# Mutating a minibinder against a Fusobacterium EIIA protein

The target is the ascorbate-specific PTS system EIIA component from Fusobacterium.

Target sequence: MLEKDIRSKVNIIDSIENWEKAIKLAAKPLLLDNSVTENYVRAMVNNVRKFGAYIVINDTIALAHSRPEDGVMRNCLSLLKINEGVVFDENLGDKVYLIFVLGAVSNRSHIDILLKLMEIIDNHDMVQRLIDATSIATLIEILQEVI

Starting binder: DEAKELAKEFIEFLHEEFEDYVEVFPKEAKDNDDDGDEEVKEIIKEFKEVIRLFKRALKRFFKSNGLDMDELEEFEEELEEQ

Predicted complex (target, then binder):
Amino acid sequence: MLEKDIRSKVNIIDSIENWEKAIKLAAKPLLLDNSVTENYVRAMVNNVRKFGAYIVINDTIALAHSRPEDGVMRNCLSLLKINEGVVFDENLGDKVYLIFVLGAVSNRSHIDILLKLMEIIDNHDMVQRLIDATSIATLIEILQEVI
Amino acid sequence: DEAKELAKEFIEFLHEEFEDYVEVFPKEAKDNDDDGDEEVKEIIKEFKEVIRLFKRALKRFFKSNGLDMDELEEFEEELEEQ
């Protein structure tokens, strides 16, 4: 159980200018409730800037995170769904539709969150249901089946 | 050569995070030694999923930077050994 106010942590938009803005927007609810620091968001963006889109797992999903010491104050998770997608890697051209931002205060908690997210990511039907969802309530219902 | 240097930096970057995760798991999981214990079998599955996650990150990095996918296995083994 990561969230007291899950509705503020799950959002849908139609489009966004670029991947950096997408990560920052996905992280904004976690900044606003002090779950993560600005340094954490900066670290996530800097890692992708340096190493490329290594956080894109299944062509359509990004798992944005950094190290706990970069500024995680409590275990947290957010989801941004982008209906038109956003390109993370111009060379590959793949569009990411789902951006999870996660933070954990311990290595055990981090592993627990990642493993649950992988249950979703490896379930083709769940991924399709998330991409097809048109409301925040539907996204939350699907997420609550696993998380 | 610049791509290979970046790959070494990325592997070190991943290795730091991977080492932290490996420390969470008992030696039996790292050795794939369940001794028929169902609880240990589940822990081994978790450890293998963690390894798989890091291998996906490495694979994505190679694709994004146009690196030779045939060489990917060597770097995956290097990650696991660290």

All structures here are computed, so every effect on binding is a prediction rather than a measurement.

## Glu46Leu

What happens with leucine at binder position 46, where glutamate forms a salt bridge with the target's Arg108 and packs against its Leu115? The mutation is predicted to be harmful. The variant has no reliable modelled pose, though losing the charge pair is a plausible cause.

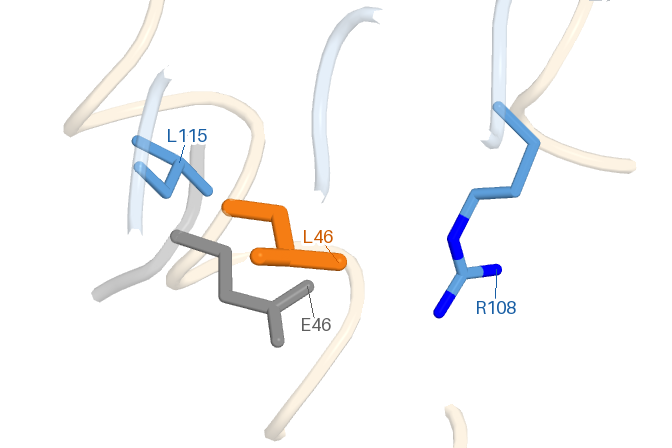
Glu46Leu beside target Arg108 and Leu115, with the old side chain gray, the new one orange and target residues blue. Only one of the repeated predictions is pictured each time, with dashes for its possible hydrogen bonds; the text follows the consensus of the predictions, so the two can differ.

## Glu9Ile

Can isoleucine replace the binder's Glu9, which pairs with target Lys50? The predicted effect is negative. Again no convincing complex emerges, but isoleucine cannot offer the lysine an opposite charge.

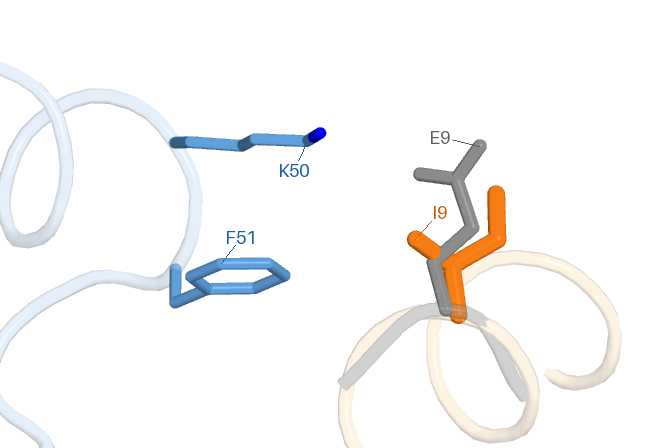
Glu9Ile with target Lys50 and Phe51.

## Glu49Ile

How does isoleucine fare in place of Glu49, which rests on target Leu115, close to the like-charged Asp122? This variant is predicted to bind more tightly and becomes the parent. Ile49 packs against both Leu115 and Met118, probably suiting this greasy patch while relieving the repulsion.

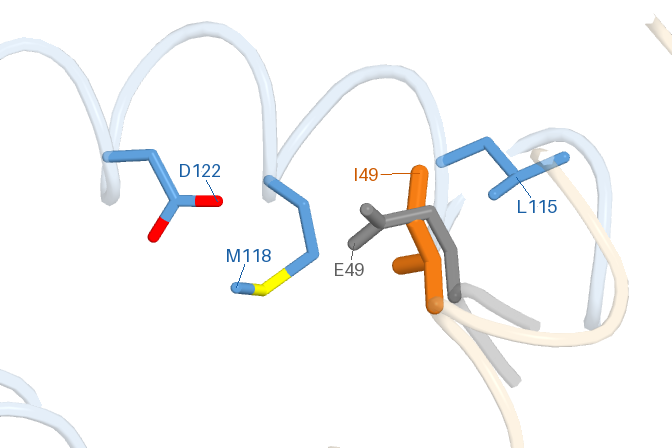
Glu49Ile with target Leu115, Met118 and Asp122.

## Tyr21Gln + Arg52Ile

The parent's Tyr21 hydrogen-bonds to target His110 and packs against His110, Ile111 and Leu114, while its Arg52 only grazes Asp122. What if they become glutamine and isoleucine? The pair is expected to reduce affinity sharply. Gln21 keeps the hydrogen bond but packs only on Ile111, and Ile52 makes no lasting contact. Lost packing may matter, though the mutations' effects cannot be separated.

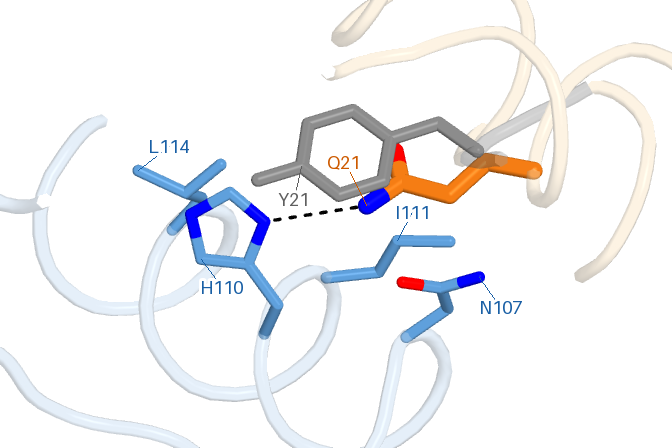
Tyr21Gln with target Asn107, His110, Ile111 and Leu114.

## Glu9Pro

What does proline do in place of Glu9, which in this parent touches target Phe51 as well as Lys50? It is predicted to be deleterious. Pro9 merely brushes Phe51, and the binder's Leu6 loses that ring. As with isoleucine, the salt bridge is gone, and proline may also disturb the first helix.

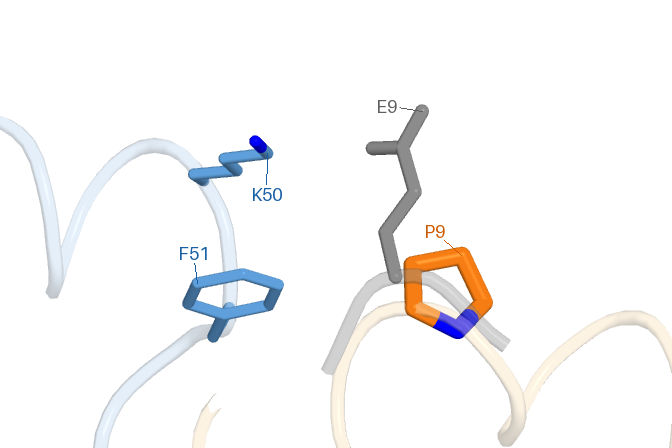
Glu9Pro with target Lys50 and Phe51.

## Tyr21Asn

Can asparagine stand in for Tyr21 against target His110, Ile111 and Leu114? The predicted effect is strongly negative, and the model finds no dependable pose. A short, polar side chain probably covers this largely hydrophobic surface poorly.

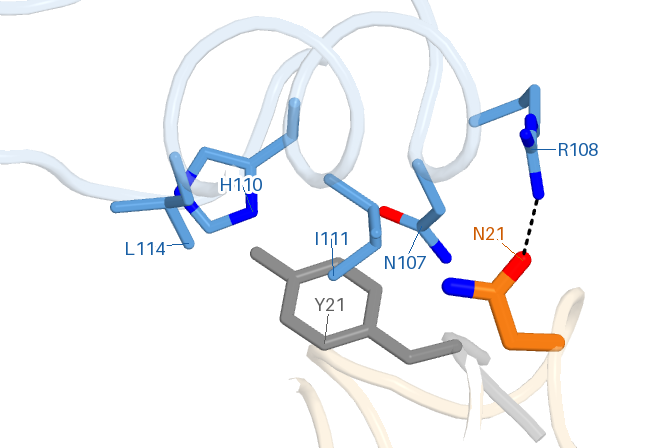
Tyr21Asn with target Asn107, Arg108, His110, Ile111 and Leu114.

## Arg60Leu

The binder's Arg60 forms salt bridges with target Asp59 and Asp94, hydrogen-bonds to the Ala53 backbone, and packs against Val56 and Leu92. How does leucine compare? The variant is predicted to bind more weakly. Leu60 packs against Tyr54 and Val56, which apparently cannot make up for the lost polar contacts.

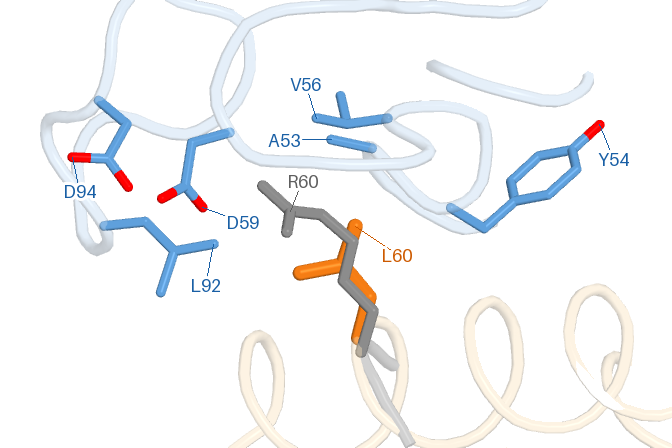
Arg60Leu with target Ala53, Tyr54, Val56, Asp59, Leu92 and Asp94.

## Leu53Tyr

What about tyrosine for Leu53, which touches only target Met118? The mutation is expected to enhance affinity, and it joins Ile49 in the parent. Tyr53 reaches the target's Ile57, Leu63, Leu114 and Met118 and hydrogen-bonds to His65. The ring likely fills a hydrophobic pocket that leucine left partly empty.

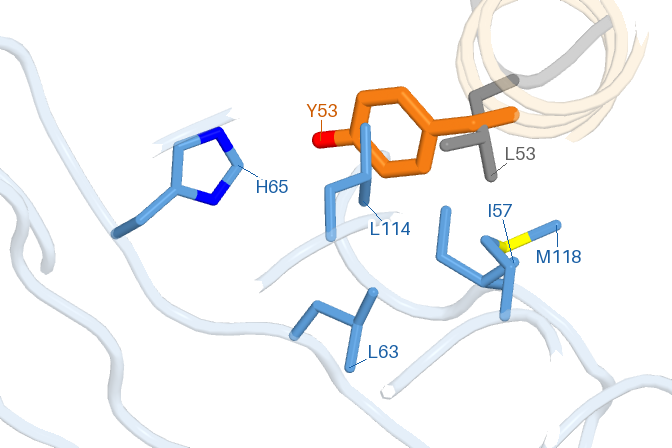
Leu53Tyr with target Ile57, Leu63, His65, Leu114 and Met118.

## Glu16Asp

Does it matter if Glu16, in faint contact with target Arg67, shortens to aspartate? The change is predicted to be neutral, so the parent stays. Asp16 gains a backbone hydrogen bond with Arg67, but either acid seems adequate here.

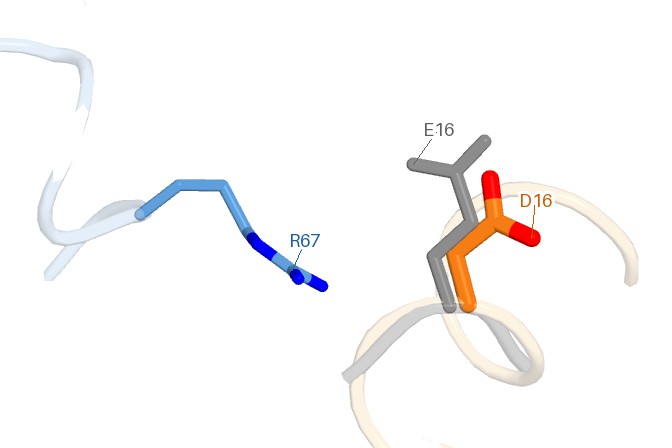
Glu16Asp with target Arg67.

## Tyr53Phe

Tyr53 sits in the target's hydrophobic pocket with its hydroxyl bonded to His65. What happens when phenylalanine removes that hydroxyl? The swap is predicted to be harmless, with no clear gain, and tyrosine is retained. Phe53 loses the hydrogen bond but keeps the same packing, suggesting that the ring supplies most of the benefit.

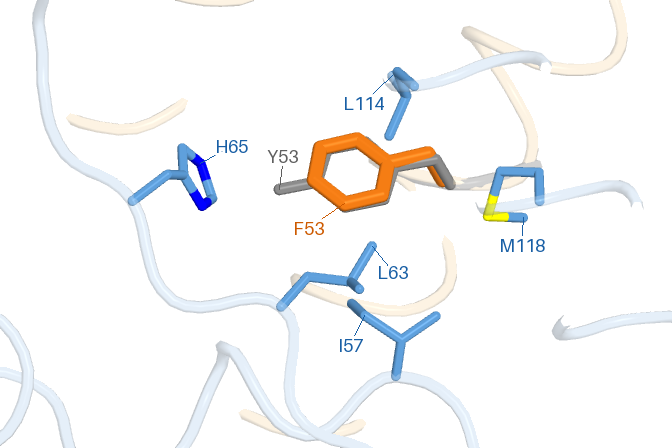
Tyr53Phe with target Ile57, Leu63, His65, Leu114 and Met118.

## Phe10His

Can histidine take over from Phe10, which lies against target Phe51 and Tyr54? The variant is predicted to bind much more weakly. His10 touches both rings, but the binder's Leu6 and Glu9 lose contact with Phe51. A smaller, more polar ring may fit this aromatic cluster poorly.

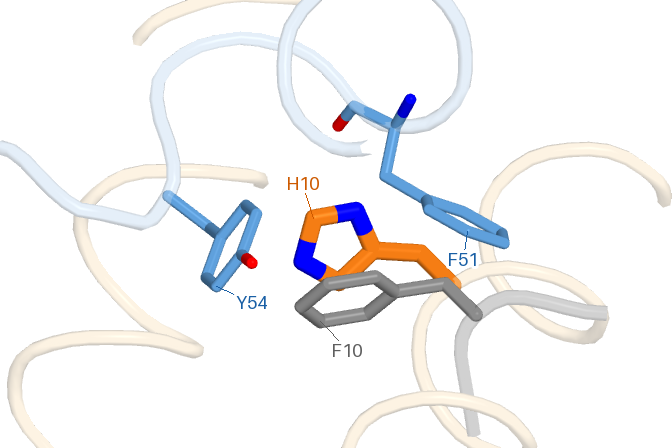
Phe10His with target Phe51 and Tyr54.

## Glu17Met + Arg52Pro

In the current parent, Glu17 hydrogen-bonds to target His65, and Arg52 pairs with Asp122. What do methionine and proline do in their places? Together they are predicted to be very harmful. Met17 packs against His65 and Arg67, Pro52 has no steady partner, and the binder's Tyr21 loses its His110 hydrogen bond and Leu114 contact. Lost polar contacts or a proline-strained helix could each be responsible.

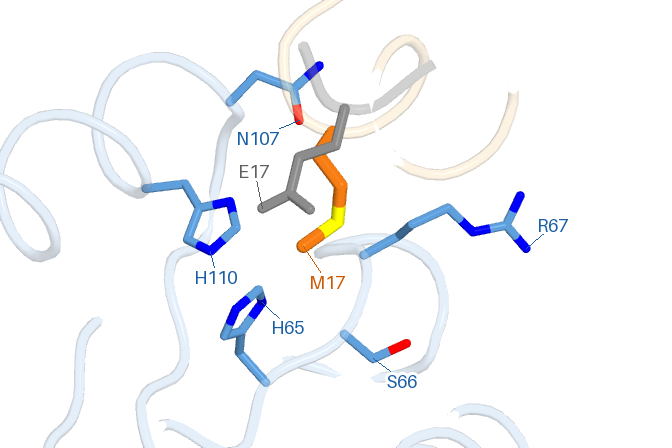
Glu17Met with target His65, Ser66, Arg67, Asn107 and His110.

## Leu6Phe + Tyr21Leu

Leu6 touches target Phe51, while Tyr21 contacts His110, Ile111 and Leu114. How do phenylalanine at 6 and leucine at 21 fare together? The predicted effect is positive, and both are carried forward. Phe6 stays on Phe51, Leu21 packs against Asn107, His110 and Ile111, and the binder's Glu17 takes over hydrogen bonding to His110. Neither mutation can be credited alone, but the comparison with glutamine and asparagine suggests that position 21 needs hydrophobic bulk more than a hydroxyl.

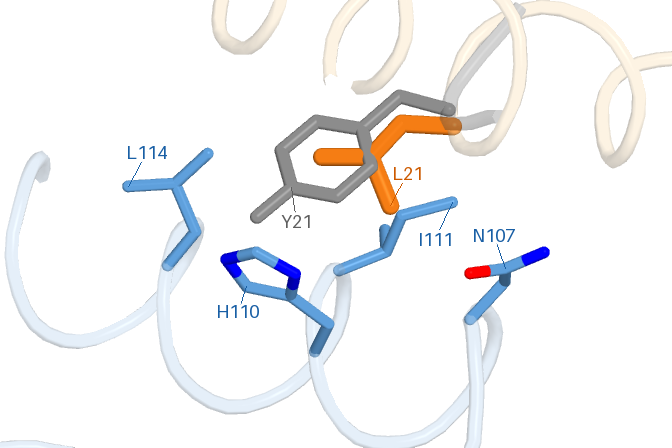
Tyr21Leu with target Asn107, His110, Ile111 and Leu114.

## Arg60Gln

Arg60 now pairs with target Asp59, Asp89 and Asp94 and packs against Tyr54 and Val56. What is the effect of glutamine here? It is expected to reduce affinity greatly. Gln60 keeps the packing and hydrogen-bonds to the Val56 backbone, but forms no salt bridges. Taken with the leucine result, this points to a need for positive charge.

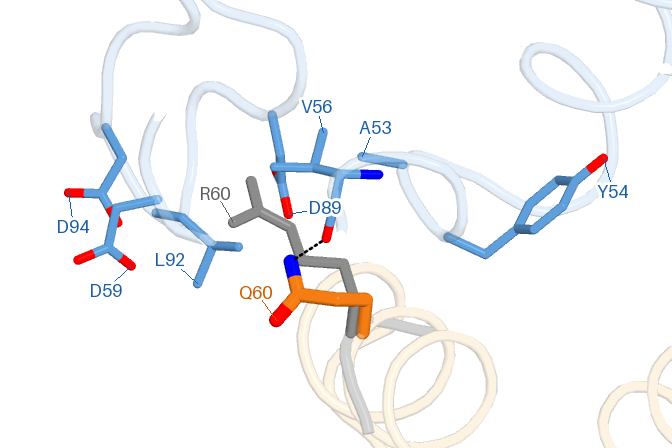
Arg60Gln with target Ala53, Tyr54, Val56, Asp59, Asp89, Leu92 and Asp94.

## Ser64Ile

What if isoleucine replaces Ser64, which hydrogen-bonds to target Asp89? The mutation is predicted to be deleterious. Ile64 presses against Ala53 and Asp89, while the binder's Arg60 loses its bridge to Asp89 and its Asn65 loses a hydrogen bond to the Phe51 backbone. The bulkier side chain probably crowds this polar network.

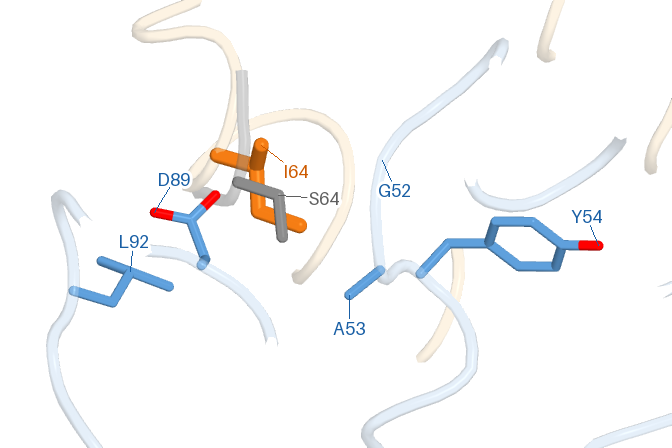
Ser64Ile with target Gly52, Ala53, Tyr54, Asp89 and Leu92.

## Ala57Gln

How does glutamine compare with Ala57, which only skims target Tyr54 and Ile57? The predicted effect is neutral, and alanine stays. Gln57 packs against Tyr54, so there seems to be room, but little reward for filling it this way.

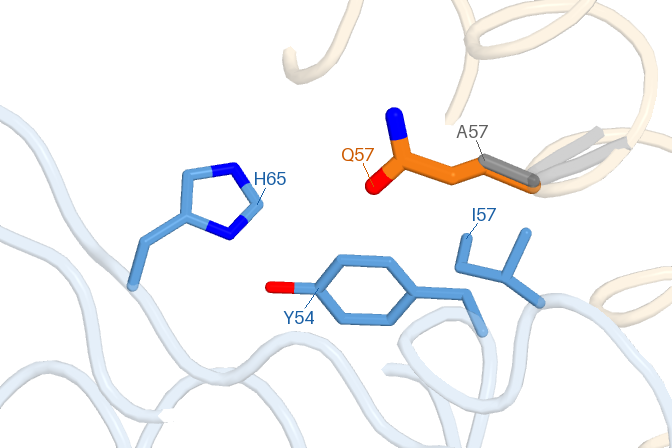
Ala57Gln with target Tyr54, Ile57 and His65.

## Glu46Asn

Can asparagine serve in place of Glu46, the partner of target Arg108 and Leu115? The variant is predicted to bind more weakly. Asn46 keeps the Leu115 contact but loses the salt bridge. Since leucine also fares poorly here, the negative charge likely matters.

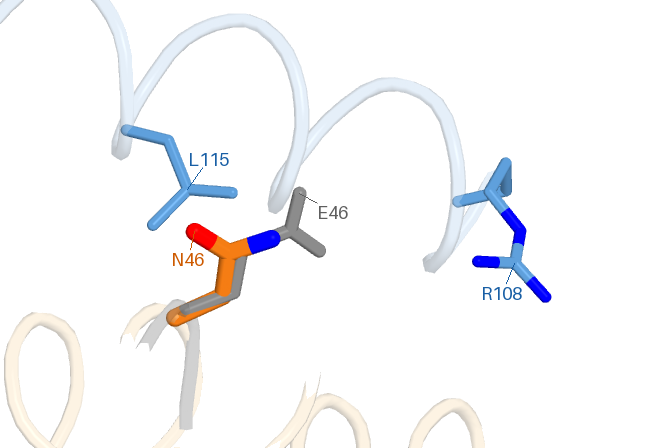
Glu46Asn with target Arg108 and Leu115.

## Glu28Asp + Glu46Asn

Glu28, on the binder's second helix, has no persistent target contact, while Glu46 meets Arg108 and Leu115. What happens when aspartate at 28 accompanies asparagine at 46? The combination is predicted to be harmful. Asp28 also stays clear of the target, and Asn46 again touches only Leu115, so the missing salt bridge remains the likely cause.

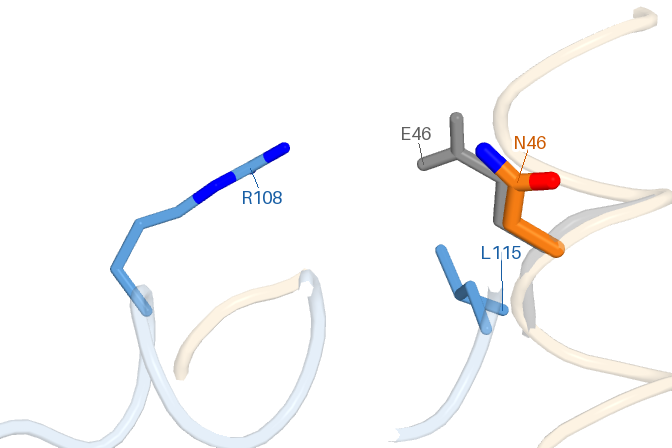
Glu46Asn with target Arg108 and Leu115.

## The resulting design

The best design carries Leu6Phe + Tyr21Leu + Glu49Ile + Leu53Tyr. It is predicted to bind much more tightly than the starting binder, with a confidently modelled interface.

Final binder: DEAKEFAKEFIEFLHEEFEDLVEVFPKEAKDNDDDGDEEVKEIIKEFKIVIRYFKRALKRFFKSNGLDMDELEEFEEELEEQ

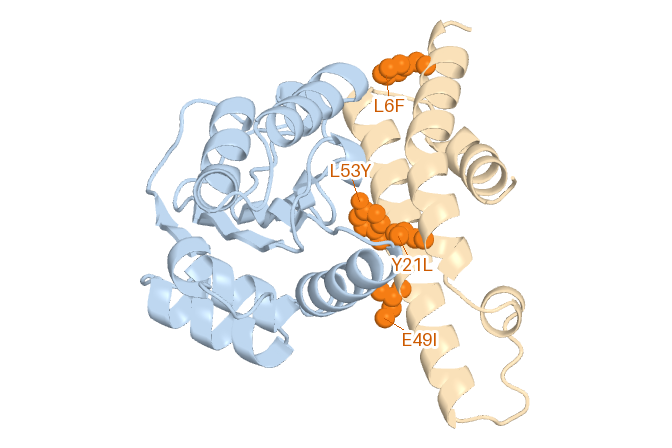
The final complex, with the target pale blue, the binder pale orange and side chains that differ from the start as orange spheres.

## What this target wants

The predictions favor a hydrophobic center built from the binder's first and third helices. Position 53 suits an aromatic ring, tyrosine or phenylalanine, against target Ile57, Leu63, Leu114 and Met118. Position 49 prefers isoleucine to an acid beside Leu115 and Met118, and position 21 suits leucine or tyrosine over Ile111. Phenylalanines at 6, 10 and 13 gather around target Phe51, though only Phe10 is tested on its own.

Around that center, the models favor complementary polar partners: the binder's Glu9 for target Lys50, Glu46 for Arg108, Arg60 for Asp59, Asp89 and Asp94, and a small hydrogen-bonding Ser64 for Asp89. Positions 16 and 57 tolerate the changes tried.

The predictions argue against neutralizing Glu9, Glu46 or Arg60, putting more polar side chains at 10 or 21, or adding hydrophobic bulk at 64. Helical prolines also look risky, although both examples remove a salt bridge too.